Biochemist: Our starting design is an antibody Fv against a TPR repeat family protein from Rickettsia felis.

Target: MIKYLRFLFAAFLSIIAPISKAEINSNTVSYIDYVDEANKLYKSGQYSLALEAVNKAIHLDSDNSLLYNLKGIILCRSDHANLGLEAFNKAIELNPNDLSFYSNKGMALAQLGKYDLALEVINKALELDPKNSDAQRVKRLLIQKLGN

Starting design: VH: DVQLQESGPSLVKPSQTLSLTCSVTGDSNSLGGWSWIRKFPGNRLEYMGYVDYRGKPYYNPSLKSRISITRDTSKNQYYLDLNSVTTEDTATYYCANRALTYWGQGTLVTVSA VL: DIVLTQSPATLSVTPGNSVSLSCRASQSVDDYLHWYQQKSHESPRLLIKFANKLESGIPSRFSGSGSGTDFTLSINSVETEDFGMYFCQQRKSDPLTFGGGTKLEIK

Numbering is sequential along each chain. How does the antibody sit?

Structural biologist: All structures and binding effects here are inferred by computation, not observed. The antibody covers a mostly helical site. Heavy-chain L31, Y53 and R98 lie against a hydrophobic patch formed by target I32, V35 and L66, while heavy-chain A99 and T101 meet target D36. Light-chain F50 and R91 contact target D33, and light-chain E55 pairs with target K40.

Biochemist: Heavy-chain D27 forms a salt bridge with target K43, and light-chain F50 rests against target D33 and Y34. Tell me whether D27K with F50Y affects binding.

Structural biologist: It seems to: predicted binding weakens sharply, so the start remains the running best. No reliable pose emerges. Lysine may repel target K43, but either mutation could be responsible.

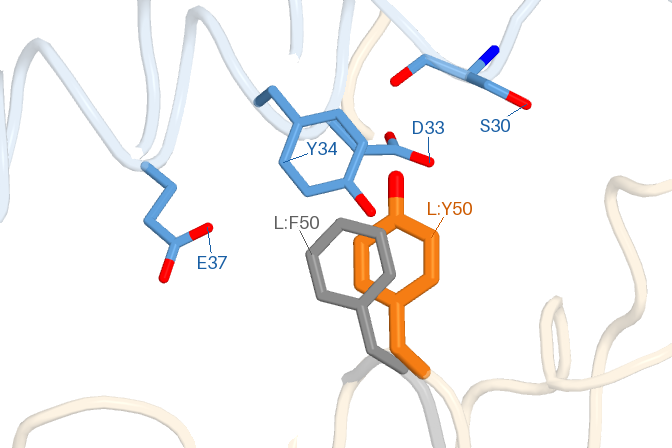
Light-chain F50Y overlaid on the earlier pose near target D33 and Y34, with the old side chain gray, the new one orange and target residues blue. Each close-up shows one of several predicted models, with close polar atoms joined by dashes; a bond that most other predictions lack is treated as absent in the text.

Biochemist: Heavy-chain L31 touches target V35 and L66, and light-chain R91 makes a salt bridge to target D33. What would you anticipate from L31I with R91K?

Structural biologist: A steep predicted decline, with the antibody's placement uncertain. Hydrophobicity and charge are preserved, so shape or reach may matter at one or both positions.

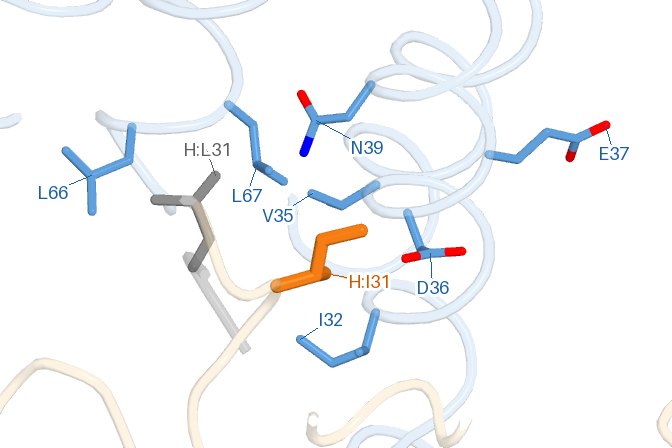
Heavy-chain L31I overlaid on the earlier pose near target V35 and L66.

Biochemist: Briefly: light-chain R91I alone, replacing that partner of target D33, and binding?

Structural biologist: It greatly impairs modelled binding, and no pose is convincing. Isoleucine cannot pair with a carboxylate, which suggests the salt bridge matters.

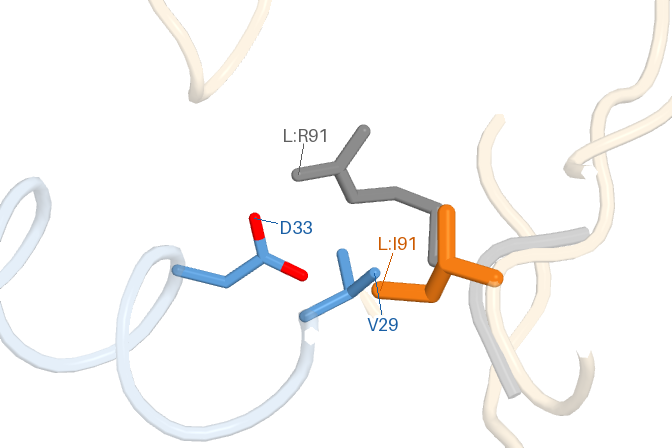
Light-chain R91I overlaid on the earlier pose near target V29 and D33.

Biochemist: Heavy-chain Y50 has no consistent target contact. In your view, does Y50F make the antibody stick better?

Structural biologist: No, predicted binding is worse. The pose shifts and phenylalanine grazes target N27, but these contacts don't explain the loss.

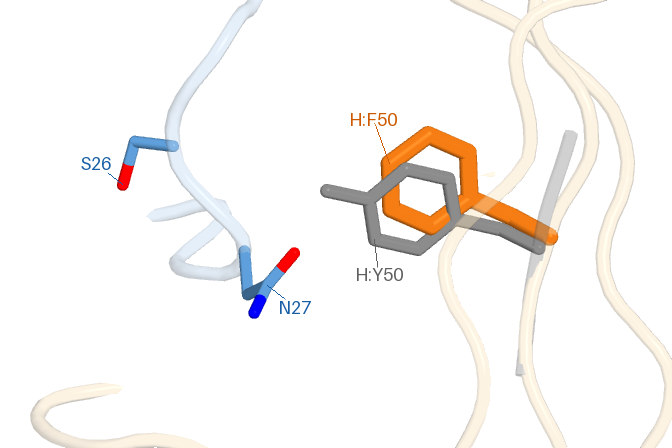
Heavy-chain Y50F near target S26 and N27, with the old binder overlaid on the new pose.

Biochemist: Light-chain F50 lies against target D33 and Y34. Tell me whether F50W affects binding.

Structural biologist: It seems to: computed binding improves, making this the running best. Tryptophan keeps those contacts and adds target E37, probably because its larger ring system covers more of the helix.

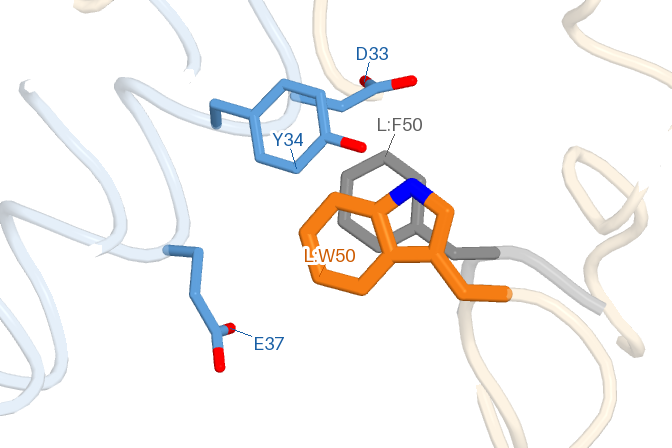
Light-chain F50W with target D33, Y34 and E37.

Biochemist: Light-chain Y32 now rests on target V29. What would you expect from Y32V?

Structural biologist: A decline in predicted binding. The contact disappears and the antibody shifts. Valine is hydrophobic but perhaps too short to replace the ring.

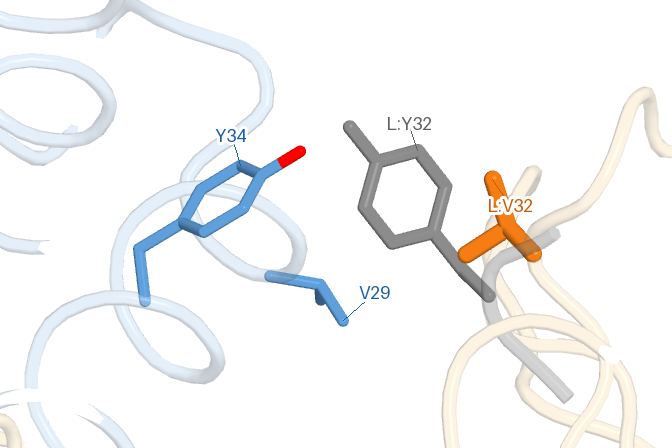
Light-chain Y32V with target V29 and Y34.

Biochemist: Heavy-chain S30 brushes target S14, and heavy-chain A99 sits against target D36. Briefly: S30T with A99K?

Structural biologist: They severely impair predicted binding, leaving no trustworthy pose. Lysine could complement the aspartate's charge yet may not fit where alanine does. Its effect isn't separated from threonine's, though.

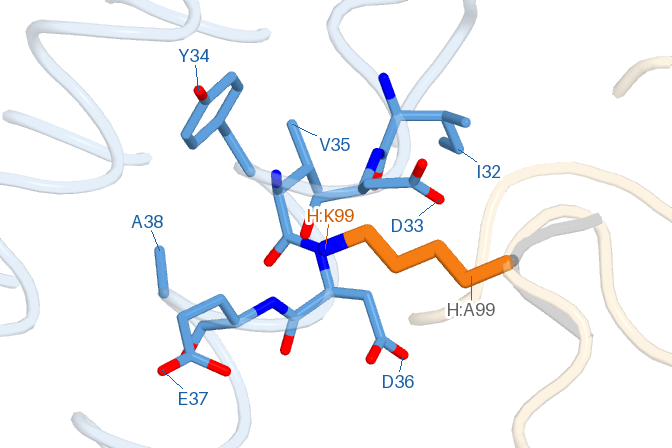
Heavy-chain A99K overlaid on the earlier pose near target I32, V35 and D36.

Biochemist: Take heavy-chain S30 again, beside target S14, and light-chain D94, which lacks a steady partner. Does S30P with D94R bind better?

Structural biologist: Yes, modelled binding improves, and both mutations join the running best. In a shifted pose, proline grazes target L66, arginine brushes target N25 and T28, and heavy-chain L31 gains target L67. Better seating on the hydrophobic patch may explain it, but neither mutation can take sole credit.

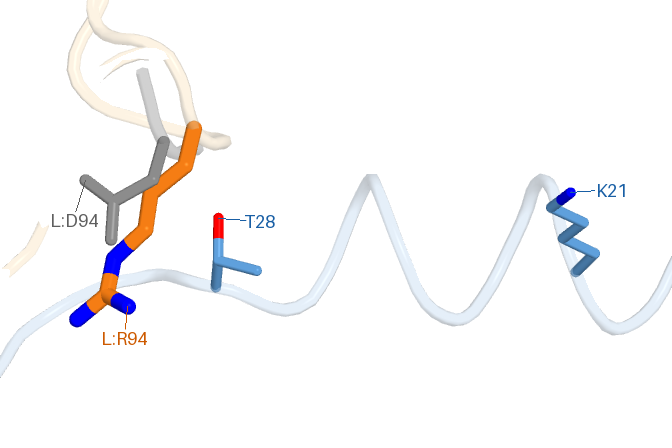
Light-chain D94R with target K21 and T28.

Biochemist: Heavy-chain Y53 leans on target L66. Tell me whether Y53N matters.

Structural biologist: It seems to: predicted binding weakens. Asparagine makes no lasting contact, presumably because a short polar side chain cannot cover leucine as a ring does.

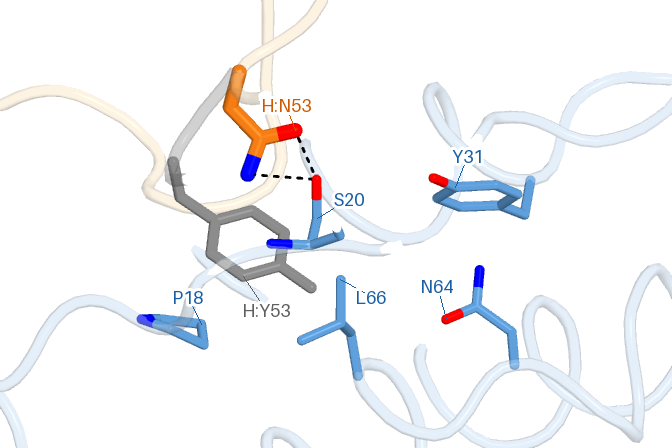
Heavy-chain Y53N with target Y31, N64 and L66.

Biochemist: Heavy-chain P57 doesn't consistently touch the target. What would you anticipate from P57T?

Structural biologist: Essentially no predicted change, so proline stays. Threonine also finds no partner, suggesting this position lies outside the interface.

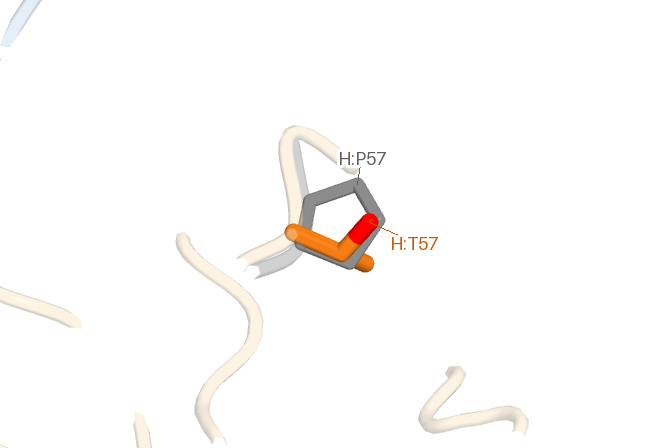
Heavy-chain P57T with the old binder overlaid on the new pose and no target residue near enough to draw.

Biochemist: Heavy-chain L31 now contacts target V35, L66 and L67. Briefly: L31F and binding?

Structural biologist: No appreciable computed effect, so leucine stays. Phenylalanine keeps those contacts and adds target Y31. The patch apparently accepts a ring without rewarding the extra bulk.

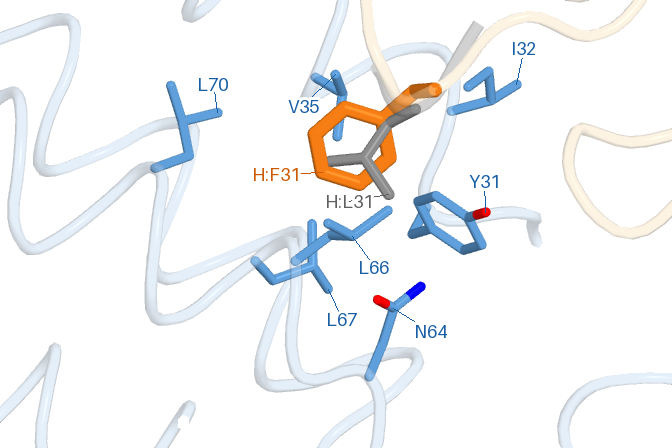
Heavy-chain L31F with target Y31, V35, L66 and L67.

Biochemist: Heavy-chain G32 has no regular contact, while heavy-chain T101 touches and hydrogen-bonds to target D36. Does G32N with T101S help?

Structural biologist: Yes, predicted binding improves, and this becomes the running best. Serine hydrogen-bonds to target D36 and K40, while asparagine finds no steady partner. The added bonding may outweigh a new drawback, light-chain E55 approaching the likewise negative target D36, but either mutation could contribute.

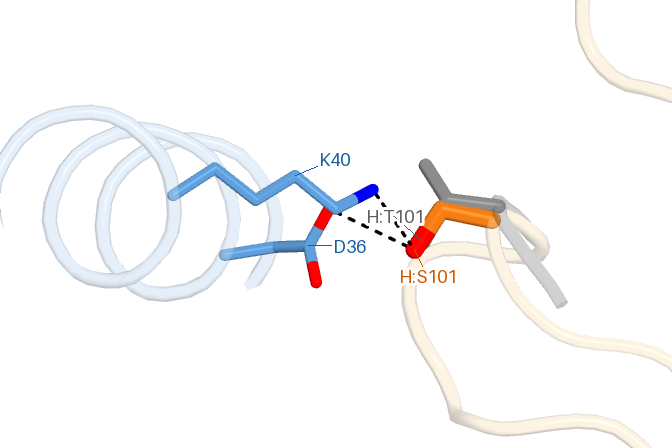
Heavy-chain T101S with target D36 and K40.

Biochemist: Heavy-chain R98 hydrogen-bonds to target S30 and lies against target I32; light-chain K92 touches target V29. Tell me whether R98K with K92T affects binding.

Structural biologist: It seems to: modelled binding falls sharply, with no dependable pose. Lysine lacks arginine's flat hydrogen-bonding head, and threonine has less reach than lysine. Either loss could matter.

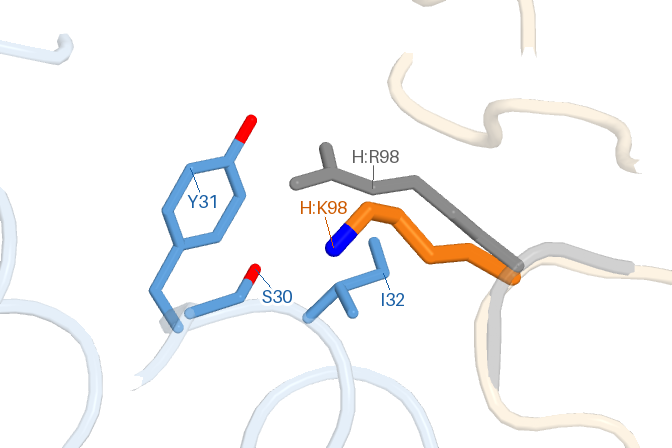
Heavy-chain R98K overlaid on the earlier pose near target S30, Y31 and I32.

Biochemist: Heavy-chain G33 skims target I32, and heavy-chain S101 bonds to target D36 and K40. What would you expect from G33V with S101L?

Structural biologist: A large predicted decline, and the placement becomes uncertain. Leucine's side chain cannot hydrogen-bond, and valine may crowd the space glycine leaves, so both are suspects.

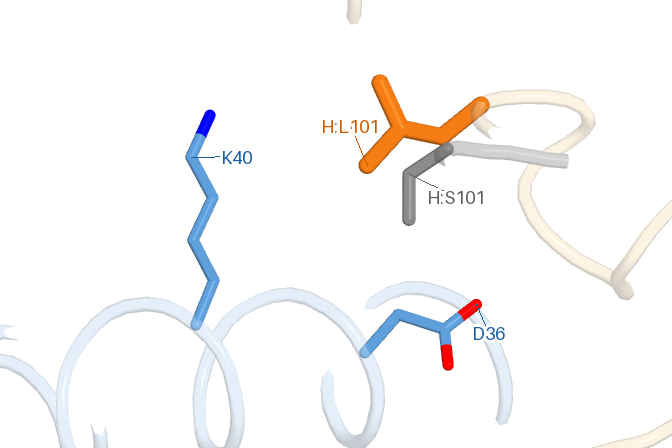
Heavy-chain S101L with target D36 and K40.

Biochemist: Light-chain Y32 still rests on target V29. Briefly: Y32E?

Structural biologist: It strongly impairs computed binding. Glutamate holds no contact, the pose moves, and heavy-chain R98 loses its hydrogen bond to target S30. As with valine, the ring seems to be missed, and a charge probably suits this nonpolar contact even less.

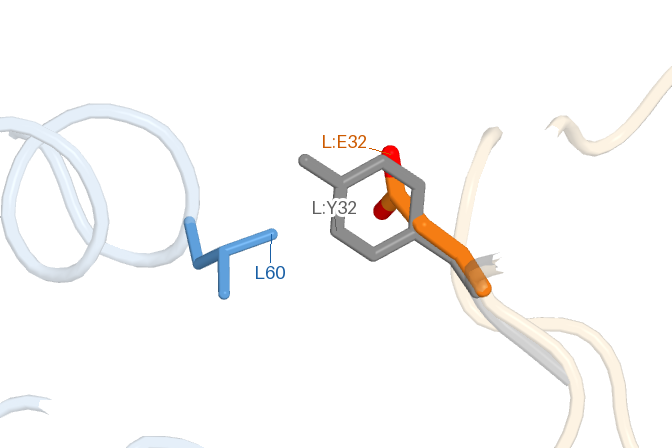
Light-chain Y32E near target L60, with the old binder overlaid on the new pose.

Biochemist: Heavy-chain Y53 now hydrogen-bonds to target N64 besides touching L66, and light-chain R91 pairs with target D33. Does Y53F with R91W make the antibody stick better?

Structural biologist: No, predicted binding is far worse, without a credible pose. The hydroxyl and the positive charge both go. The earlier R91I result points toward the lost salt bridge, though Y53F may contribute.

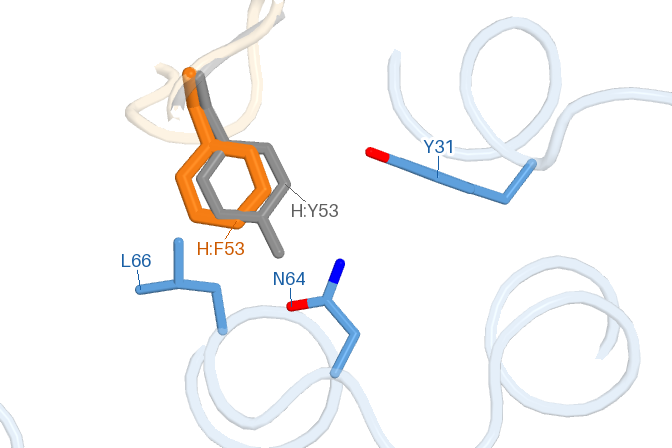
Heavy-chain Y53F overlaid on the earlier pose near target Y31, N64 and L66.

Biochemist: Heavy-chain Y102 lies against target K40, and light-chain K49, in the framework, forms a salt bridge with target E37. Tell me whether Y102F with K49R affects binding.

Structural biologist: It doesn't appear to in the predictions, so the running best stands. Phenylalanine still touches target K40, while arginine pairs with target D36 and approaches the positive K40. Trading one salt bridge for another may leave little net difference.

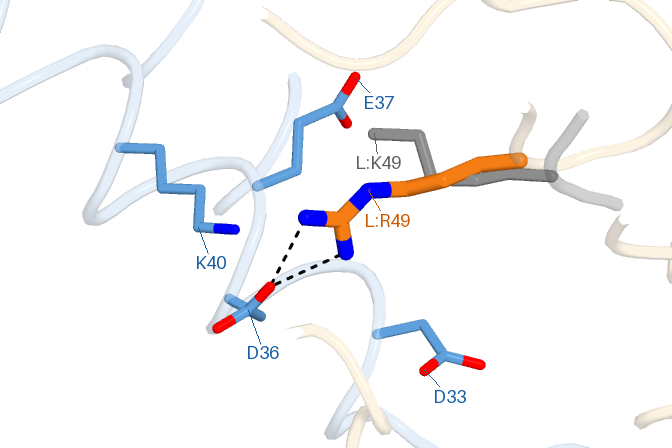
Light-chain K49R with target D33, D36, E37 and K40.

Biochemist: Which design is best overall?

Structural biologist: The one carrying heavy-chain S30P, G32N and T101S with light-chain F50W and D94R. It is predicted to bind far better than the start, with a confidently modelled interface.

Final design: VH: DVQLQESGPSLVKPSQTLSLTCSVTGDSNPLNGWSWIRKFPGNRLEYMGYVDYRGKPYYNPSLKSRISITRDTSKNQYYLDLNSVTTEDTATYYCANRALSYWGQGTLVTVSA VL: DIVLTQSPATLSVTPGNSVSLSCRASQSVDDYLHWYQQKSHESPRLLIKWANKLESGIPSRFSGSGSGTDFTLSINSVETEDFGMYFCQQRKSRPLTFGGGTKLEIK

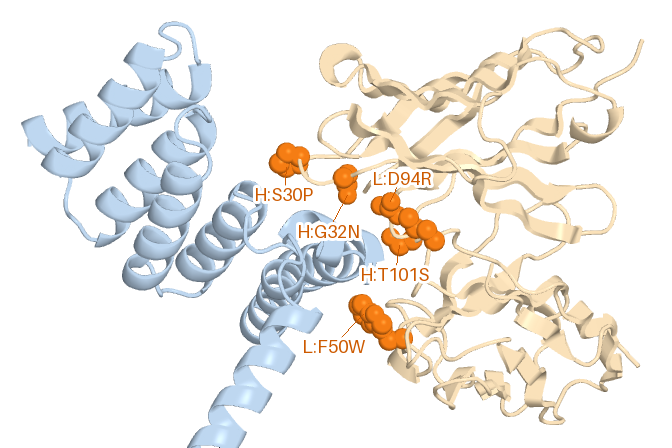
The whole final complex, with the target pale blue, the binder pale orange and side chains that differ from the start as orange spheres.

Biochemist: What does this target want from a binder?

Structural biologist: The predictions favor hydrophobic cover beside well-fitted polar contacts. Target V35, L66 and L67 accept leucine or phenylalanine at heavy-chain 31, and target L66 and N64 suit tyrosine at heavy-chain 53. Tryptophan is favored at light-chain 50, across target D33, Y34 and E37, and tyrosine at light-chain 32, against target V29.

For polar contacts, they favor arginine at light-chain 91 for target D33 and a small hydrogen-bonding residue at heavy-chain 101 for target D36 and K40. Light-chain K49 and E55 supply opposite charges for target E37 and K40. Heavy-chain G33, R98 and A99 look worth keeping, although that evidence, as for heavy-chain 101, comes from paired mutations.

They disfavor replacing light-chain R91, exchanging the contacting tyrosines for short or charged residues and, more tentatively, putting bulky side chains at heavy-chain 99 or 101, where the antibody meets target D36.